Notes on a VH/VL binder for an HxlR-type domain

The target is an HTH hxlR-type domain-containing protein from Gammaproteobacteria, and the chain shown may be one domain of it. Proteins of this family are typically DNA-binding transcription regulators.

Target sequence: MINVFEYRSDCPLAKTLEAIGDRWSLIIIRDLALGAKTYSELENNPEKITTNILANRLKKLTTFSIVEKTLYQERPKRYTYGLTHKGKCLIPVLLELVKWGEEHIDNECLYPAEENQSAQG

The binder is an antibody Fv, a VH paired with a VL. Residues are numbered sequentially along each chain, not by an antibody scheme.

Starting design: VH: EVQLVESGGGLVQPGGSLRLSCAASGFDLEDYFIHWVRQAPGQGLEWVAYIWQFASYTSYADSVKGRFTISADTSKNTAYLQMNSLRAEDTAVYYCARQFDEDGNSPLRGEFDYWGQGTLVTVSS VL: DIQMTQSPSSLSASVGDRVTITCRASQSIGNFLAWYQQKPGKAPKLLIYSASTLLSGVPSRFSGSRSGTDFTLTISSLQPEDFATYYCQQANILSLPLTFGQGTKVEIK

Predicted starting complex, target first:
Amino acid sequence: MINVFEYRSDCPLAKTLEAIGDRWSLIIIRDLALGAKTYSELENNPEKITTNILANRLKKLTTFSIVEKTLYQERPKRYTYGLTHKGKCLIPVLLELVKWGEEHIDNECLYPAEENQSAQG
Amino acid sequence: EVQLVESGGGLVQPGGSLRLSCAASGFDLEDYFIHWVRQAPGQGLEWVAYIWQFASYTSYADSVKGRFTISADTSKNTAYLQMNSLRAEDTAVYYCARQFDEDGNSPLRGEFDYWGQGTLVTVSS
Amino acid sequence: DIQMTQSPSSLSASVGDRVTITCRASQSIGNFLAWYQQKPGKAPKLLIYSASTLLSGVPSRFSGSRSGTDFTLTISSLQPEDFATYYCQQANILSLPLTFGQGTKVEIK
């Protein structure tokens, strides 16, 4: 039994939350779907994810086969990240969460005006 | 060669219906967001709707919601826009457009790399 | 809805001139901006995506830049084939509707 996860219950919602039930996993999925590919690009987001959290969440999402990592440069080694087919199937869920937030939460979700001035490539 | 070809435009009275088609070639329509964008005579561009058949997901501009339905038939590699309860303000050239996805992994970027030639819809008494 | 305000609405220029078109977003849109060229009777054609990235096959005289919510399309040396109307577009699917500027008509003297 390789990669057997111990779930809190058999409820599919509860099982899903073991993979994406934190403040950051859906934000990372959002940014990948918007075209972010490198660790540096994923780290540079409006919600200001810390490097320790990003590394941990990418590892978890890879373990759940939602994200895949691809080597694109050997010296030094550099990787890109992307959504798997399974990961792409979460995009409609993300879109519905945005709709719910727009309807029920006063929407102030805007990108920072000075993004170019602070970016690290 | 990537190509999109619209058809089904014409003259219709207010309250009428039309069905537009967007035939795709050179790529699998299922894999891309397909959008409808319209341009009233002498005016700018207005987004109308999209479909992402990969996830059977659609969205509509508020101005057409409840009156227009976007769909796709992957066996014919074709998208459709069913337009009901047409109004004079729906008069426009209707374009279908493919959402650009340079690497196949950026499905939420809404730039359009290929457009059809457009089909004219005229809603007039 | 995110409003895209383009200026100028039209301009006249000579072959070889430097042409600058600006577009301002009513809210922050990051780099999710496209520039299109449209000639009379034709569909729009994508020039620039991600605010500053040139689509393959587009001449290098076209460039795009961003400063906050202000975006600029520059044609460094206008050519006769650049006579067209140019549109910017807000390109983030999470921020529907996708919206366009009202256009800038570039006329050759």
């Amino acid at each position: 039994m390789i990669n057997v996860f111990e779930y809190r219950s058999d409820c599919p919602l509860a099982k899903t939350l073991e993979a994406i039930g934190d403040r950051w996993s859906l934000i990372i999925i959002r940014d990948l779907a918007l075209g972010a590919k490198t660790y540096s690009e994923l780290e540079n987001n409006p919600e200001k994810i810390t490097t320790n959290i990003l590394a941990n969440r990418l590892k978890k999402l890879t373990t759940f086969s939602i994200v895949e990592k691809t080597l694109y440069q050997e010296r030094p080694k550099r990787y890109t990240y992307g959504l798997t087919h399974k990961g792409k199937c979460l995009i409609p869920v993300l879109l519905e969460l945005v709709k719910w937030g727009e309807e029920h939460i006063d929407n102030e979700c805007l990108y920072p005006a000075e993004e170019n001035q602070s970016a690290q490539g | 060669e990537v190509q999109l070809v619209e058809s089904g435009g014409g003259l219709v009275q207010p309250g009428g219906s039309l069905r537009l088609s967007c035939a795709a070639s050179g790529f699998d329509l299922e894999d891309y967001f397909i959008h409808w964008v319209r341009q009233a005579p002498g005016q700018g561009l207005e987004w109308v709707a999209y479909i992402w058949q990969f996830a059977s997901y659609t969205s509509y501009a508020d101005s057409v919601k409840g009156r227009f339905t976007i769909s796709a038939d992957t066996s014919k590699n074709t998208a459709y826009l069913q337009m009901n309860s047409l109004r004079a303000e729906d008069t426009a050239v209707y374009y279908c457009a493919r959402q650009f996805d340079e690497d196949g992994n950026s499905p939420l970027r809404g730039e359009f790399d290929y457009w059809g030639q457009g089909t004219l819809v005229t809603v007039s008494s | 809805d995110i409003q895209m305000t383009q200026s100028p609405s039209s301009l006249s220029a000579s072959v070889g001139d430097r042409v600058t078109i600006t577009c301002r977003a009513s809210q922050s849109i990051g780099n999710f901006l496209a520039w299109y060229q449209q000639k009379p009777g034709k569909a729009p054609k994508l020039l620039i995506y991600s605010a500053s990235t040139l689509l393959s096959g587009v001449p290098s005289r076209f460039s795009g830049s961003r400063s906050g919510t202000d975006f600029t399309l520059t044609i460094s040396s206008l050519q006769p084939e650049d006579f067209a109307t140019y549109y910017c577009q807000q390109a983030n699917i999470l921020s529907l509707p996708l919206t366009f500027g009202q256009g800038t008509k570039v006329e050759i003297k």

Every structure and binding outcome here comes from a structure prediction model; none was measured.

In its modelled pose, the starting design sits mainly on target helices and the loop at Gly35 to Lys37. Two VH loops do most of the work. In CDR-H2, Trp52 packs against target Lys88 and Ile91, Phe54 against target His85, Lys88 and Cys89, and Ala55 against target Pro92. Tyr57 packs on target Pro92, Leu95 and Glu96 and hydrogen-bonds to target Glu96 and Lys99. In CDR-H3, Asp103 forms a salt bridge with target Lys37, while Pro107, Leu108 and Arg109 lie along target Ala33, Leu34 and Ile91. The VL adds Phe32 on target Leu34 and Tyr111, Leu94 on target Arg30, and a salt bridge from Arg66 to target Glu115.

Each variant below is compared with the best design so far, which we call the template.

Let's talk about Pro107Leu in CDR-H3 of the VH. It is predicted to help binding to the target, and it becomes the template. Pro107 packs on target Ala33 and Ile91; Leu107 packs on target Lys88 instead and gains a backbone-to-backbone hydrogen bond with target Ala33. Proline's backbone is poorer in hydrogen-bonding capacity than leucine's, which probably explains part of the gain. Nearby, the Asn105 backbone now bonds to that of target Gly35, while the Gly104 backbone bond to target Lys88 is lost.

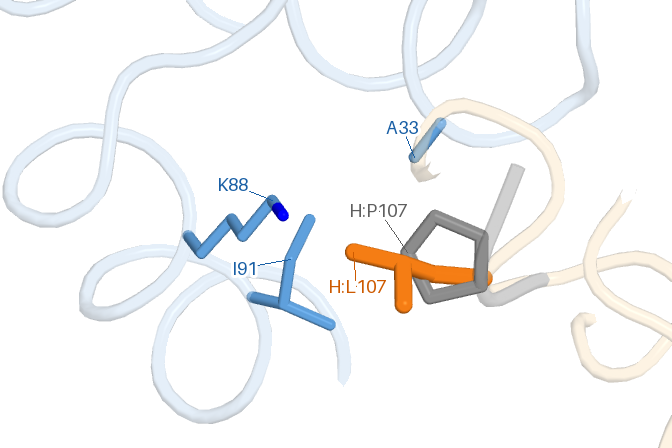
VH Pro107Leu beside target Ala33, Lys88 and Ile91, with the old side chain in gray, the new one in orange and target residues in blue. Dashes in these pictures mark polar contacts in a single prediction; the discussion ignores those that don't recur across predictions.

The Tyr57Asp/Leu107Arg variant, with both swaps in the VH, is set against the template, and its predicted binding is found to be far inferior. The template stays. Tyr57 had packed on target Pro92, Leu95 and Glu96 and hydrogen-bonded to target Glu96 and Lys99; Leu107 had packed on target Lys88. The model cannot place the variant reliably, so its new contacts are unknown. Like charges may be to blame: Asp57 would arrive near target Glu96, and Arg107 near target Lys88. The two swaps cannot be separated.

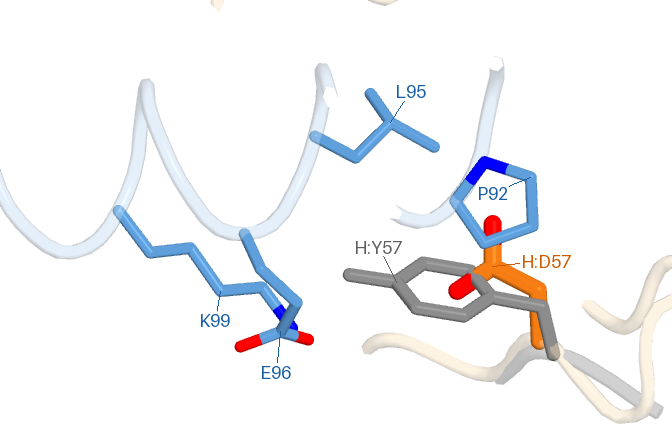
VH Tyr57Asp, laid onto the earlier design's pose, near target Pro92, Leu95, Glu96 and Lys99.

Next to the template, the Tyr57Asp/Arg109Asp variant, again all VH, is predicted to bind the target far worse, and it is set aside. Arg109, in CDR-H3, had packed on target Leu34 and used its side chain to hydrogen-bond to that residue's backbone. Once more there is no trustworthy pose to read. Aspartate is much shorter than either residue it replaces, so lost reach is a reasonable inference, but the blame cannot be divided between the two positions.

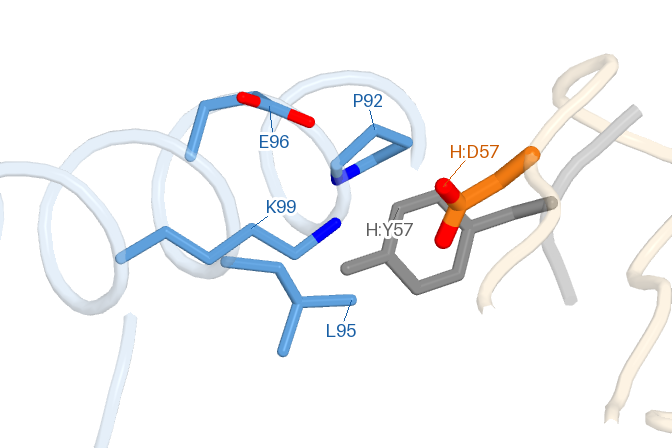
VH Tyr57Asp near target Pro92, Leu95, Glu96 and Lys99.

The Phe54Leu/Asn105Gly/Leu94Phe variant, with two VH swaps and the last in CDR-L3 of the VL, shows greatly reduced predicted binding to the target. The template holds. Phe54 had covered target His85, Lys88 and Cys89, the Asn105 backbone had bonded to that of target Gly35, and VL Leu94 had packed on target Arg30 and Leu34. The variant's own contacts cannot be read with confidence. Leu54 lacks the aromatic ring of Phe54, which may cost packing, but any of the three swaps could be responsible.

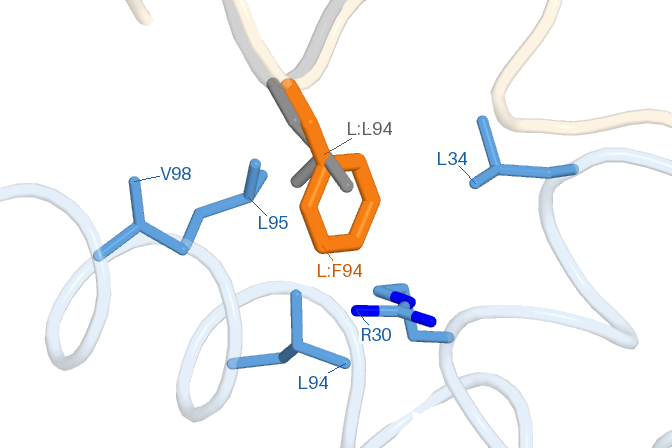
VL Leu94Phe, laid onto the earlier design's pose, near target Arg30, Leu34, Leu94, Leu95 and Val98.

Leu107Ala/Leu108Ile in the VH, with Gln27Tyr in CDR-L1 of the VL, makes predicted binding much weaker, so none is kept. Ala107 keeps its backbone bond to target Ala33 but loses the packing on target Lys88, as expected of so small a side chain. Ile108 keeps the contacts of Leu108 on target Ala33 and Leu34. Tyr27 even gains packing on target Glu108 and Leu110. Elsewhere, the salt bridge from VH Asp103 to target Lys37 disappears, as does Arg109's packing on target Leu34. New contacts at the edge evidently do not make up for the whole set of changes.

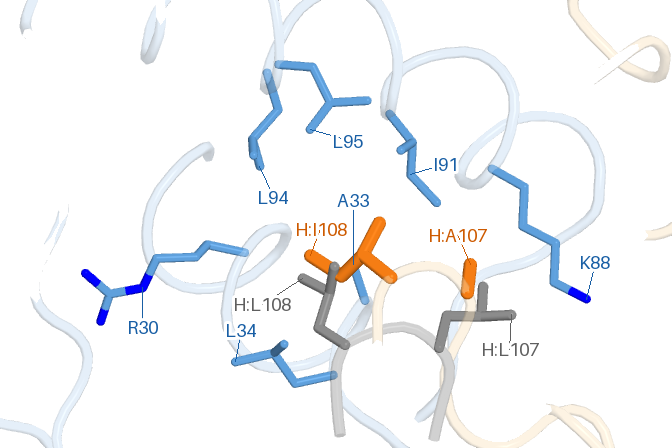
VH Leu107Ala and Leu108Ile near target Arg30, Ala33, Leu34, Lys88, Ile91, Leu94 and Leu95.

The outcome of Ser106Thr, in CDR-H3 of the VH, for predicted engagement of the target is no change, and the template is retained. Ser106 only grazes target Ala33; Thr106 grazes target Ala33, Leu34 and Gly35. Both side chains are small and carry a hydroxyl group, so a similar result is unsurprising.

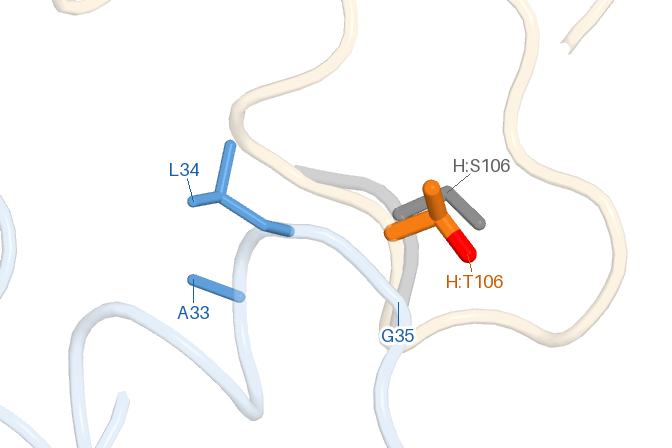
VH Ser106Thr beside target Ala33, Leu34 and Gly35.

Let's talk about Arg109Lys in the VH with Ile93Leu in CDR-L3 of the VL. Together they are predicted to help binding to the target, and both are carried into a new template. Lys109 retains the positive charge and the packing on target Leu34, though the hydrogen bond to that residue's backbone is absent from this model. VL residue 93 makes only a slight contact with target Leu95 before and after. VH Leu108 gains packing on target Leu95, and the Asn105 side chain bonds to the backbone of target Leu83. The contacts do not show which swap matters.

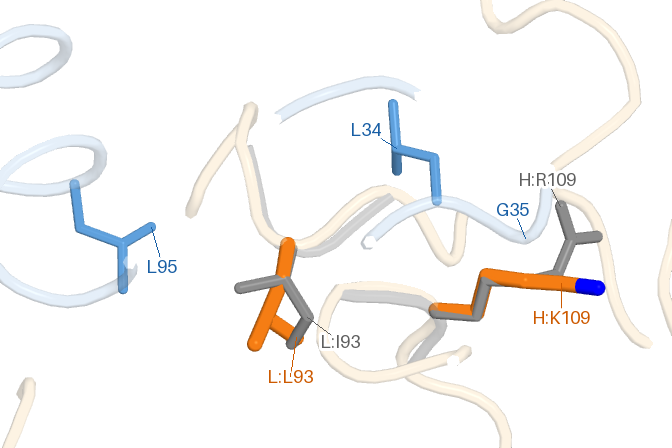
VH Arg109Lys and VL Ile93Leu near target Leu34, Gly35 and Leu95.

The Leu107Phe/Leu108Tyr variant, both swaps in the VH, is set against the template, and its predicted binding is found to be far inferior. The template stands. Leu107 had packed on target Lys88, and Leu108 on target Ala33, Leu34 and Leu95. The new residues have no dependable placement. Two bulky aromatic rings may simply be too large for the space two leucines filled, though the model gives no contacts to confirm it.

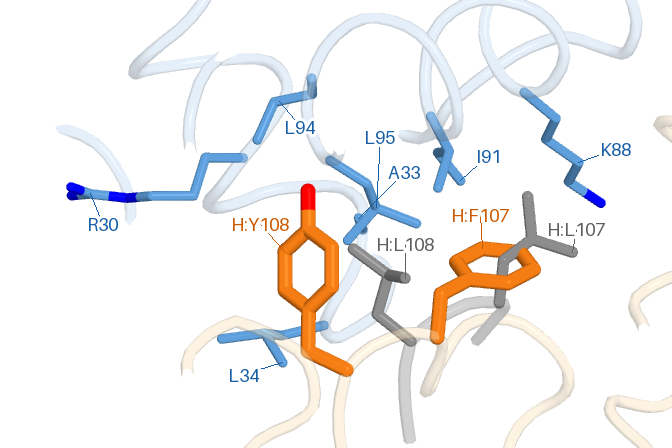
VH Leu107Phe and Leu108Tyr near target Arg30, Ala33, Leu34, Lys88, Ile91, Leu94 and Leu95.

Next to the template, the Tyr57Phe/Leu107Tyr variant, also all VH, is predicted to bind the target far worse, and neither swap is kept. Phe57 still packs on target Leu95 and Glu96 but loses target Pro92 and both hydrogen bonds, to target Glu96 and Lys99. Phenylalanine lacks tyrosine's hydroxyl group, so those bonds cannot be replaced by its side chain. Tyr107, meanwhile, touches more than Leu107 did: target Ala33, Leu83, Lys88 and Ile91. More contacts, then, need not mean better predicted binding.

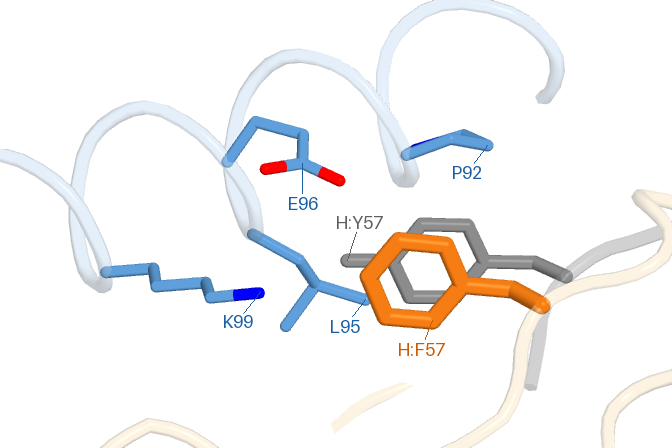
VH Tyr57Phe near target Pro92, Leu95, Glu96 and Lys99.

The Ser106Thr variant, the same VH swap now tried on the newer template, shows unchanged predicted binding to the target. The template keeps Ser106. The side chain again makes only light contact, with target Ala33 and Gly35 before and with target Leu34 as well after. The swap is as conservative here as it was before.

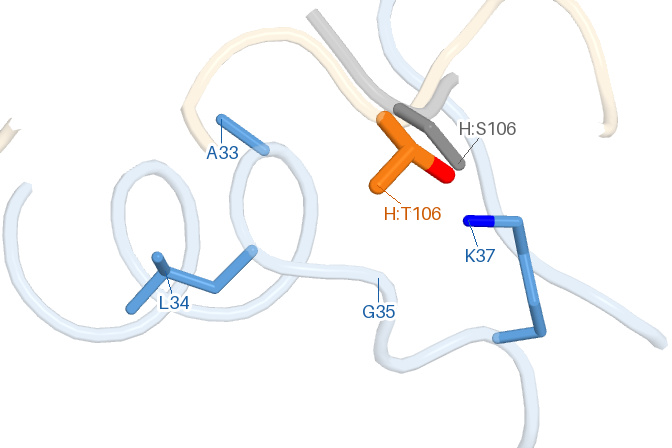
VH Ser106Thr near target Ala33, Leu34, Gly35 and Lys37.

Phe100Tyr/Ser106Thr in the VH, with Phe32Val in CDR-L1 of the VL, makes predicted binding stronger, and all three swaps enter the template. Residue 100 has no steady target contact in either form, and Val32 merely grazes target Leu34, where Phe32 had packed. The visible gain is at VH Asn105, whose side chain now bonds to the backbone of target Leu32 and whose backbone bonds to that of target Gly35. Against that, Asp103 loses its salt bridge with target Lys37. Ser106Thr was neutral alone twice, so the benefit may lie with the other swaps or with the combination; the contacts do not settle it.

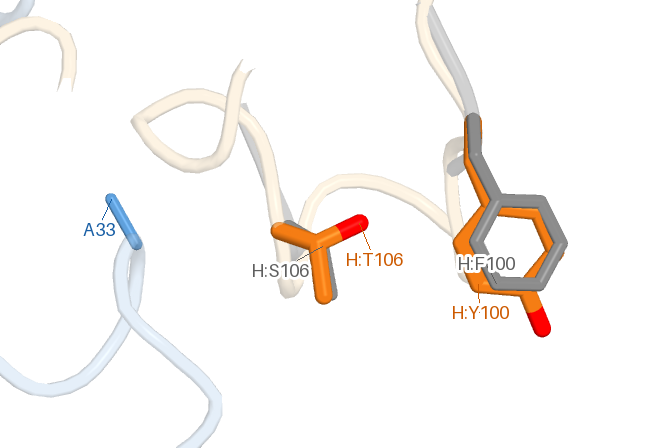
VH Phe100Tyr and Ser106Thr near target Ala33, with the old binder laid onto the new pose.

The outcome of Asn105Ile, in CDR-H3 of the VH, for predicted engagement of the target is a loss, and Asn105 stays. Here a single swap gives a clean comparison. Ile105 keeps the backbone bond to target Gly35 and the packing on target Gly35 and Lys37. What goes is the pair of side-chain hydrogen bonds to the backbones of target Leu32 and Ala36. Isoleucine's side chain cannot hydrogen-bond, which likely accounts for the loss.

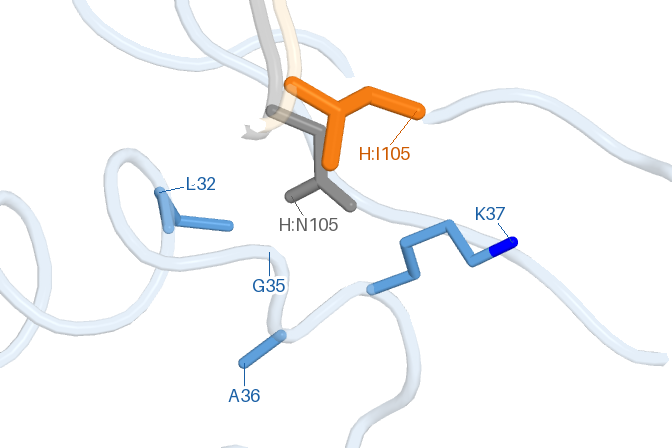
VH Asn105Ile near target Leu32, Gly35, Ala36 and Lys37.

Let's talk about Thr106Ile/Leu107Asp in the VH. It is predicted to hurt binding to the target badly, and the template is unchanged. Asp107 loses both the packing on target Lys88 and the backbone bond to target Ala33, and the whole pose shifts. Trp52 comes away from target Lys88, and Phe54 from target His85 and Lys88. Putting a charged side chain where a greasy one sat is a plausible cause, but Ile106 changed at the same time.

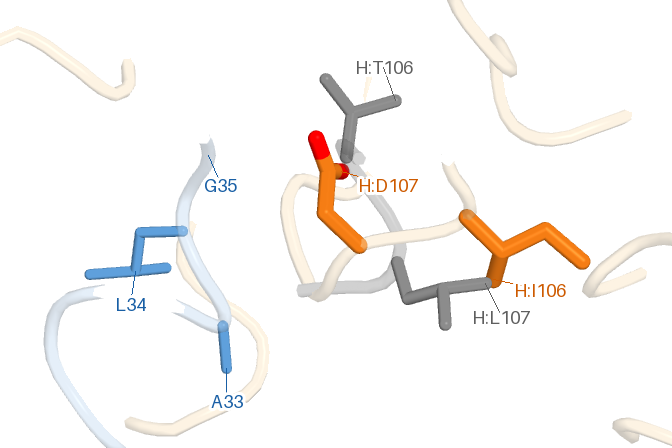
VH Thr106Ile and Leu107Asp near target Ala33, Leu34 and Gly35, with the old binder laid onto the new pose.

The Asn105Val/Lys109Leu/Leu93Arg variant, with two VH swaps and the last in the VL, is set against the template, and its predicted binding is found to be far inferior. The template remains. Val105 loses the same side-chain bonds to target Leu32 and Ala36 that Ile105 lost. Leu109 still packs on target Leu34 but gives up the hydrogen bond to its backbone. Neither new VH side chain can hydrogen-bond, a likely contributor, while VL Arg93 still only skims target Leu95.

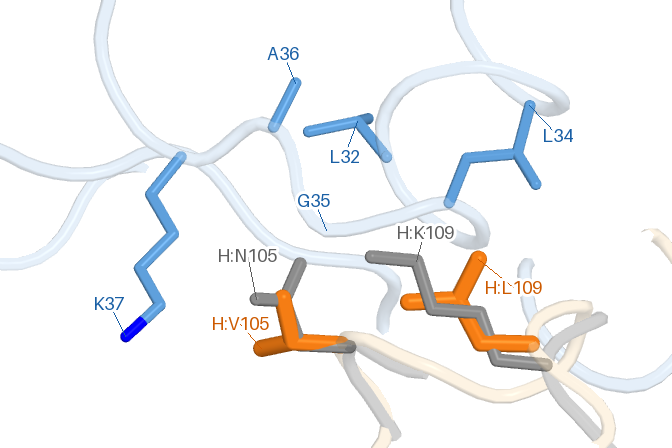
VH Asn105Val and Lys109Leu near target Leu32, Leu34, Gly35, Ala36 and Lys37.

The overall best is therefore the design that took in Phe100Tyr/Ser106Thr/Phe32Val. It also carries Pro107Leu and Arg109Lys in the VH and Ile93Leu in the VL, and is predicted to bind far better than the starting design.

Final design: VH: EVQLVESGGGLVQPGGSLRLSCAASGFDLEDYFIHWVRQAPGQGLEWVAYIWQFASYTSYADSVKGRFTISADTSKNTAYLQMNSLRAEDTAVYYCARQYDEDGNTLLKGEFDYWGQGTLVTVSS VL: DIQMTQSPSSLSASVGDRVTITCRASQSIGNVLAWYQQKPGKAPKLLIYSASTLLSGVPSRFSGSRSGTDFTLTISSLQPEDFATYYCQQANLLSLPLTFGQGTKVEIK

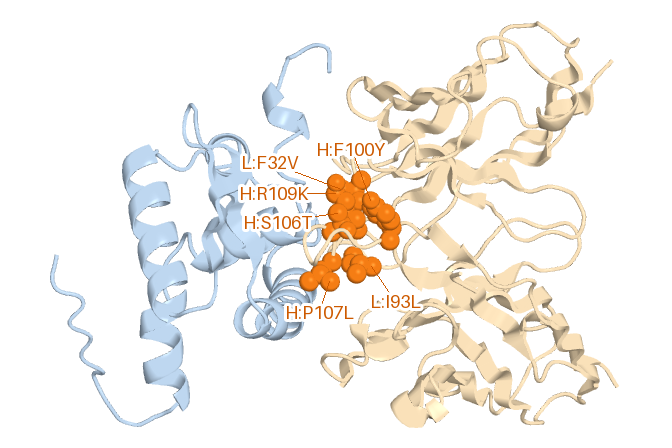
The whole final complex, with the target in pale blue, the binder in pale orange and the side chains that differ from the start as orange spheres.

What does this target want from a binder? The predictions favor a VH-led interface. At VH 105 they favor asparagine, whose side chain reaches the backbones of target Leu32 and Ala36; this is the best-isolated lesson, since isoleucine alone lowers predicted binding. At VH 107, leucine beats proline in a direct comparison. Alanine, arginine, phenylalanine, tyrosine and aspartate all appear there in much weaker variants, though always with other swaps.

The remaining lessons are more tentative. VH 108 seems to suit leucine, against target Ala33, Leu34 and Leu95. VH 109 seems to suit a long, basic side chain that can both pack on target Leu34 and bond to its backbone. At VH 57, tyrosine offers packing and hydrogen bonding together, and every variant that lost it fared far worse, always with a partner swap. Aromatic Trp52 and Phe54 cover target Lys88 and its neighbors. An acid near target Lys37 is a sensible feature, supplied by Glu102 in the final model. VH 106 accepts serine or threonine equally.

What to avoid, on these predictions, is a greasy side chain at VH 105, an acid at VH 57 or 107, and bulky rings at VH 107 and 108. It is also unwise to count contacts gained at the edge as compensation for disturbing this core.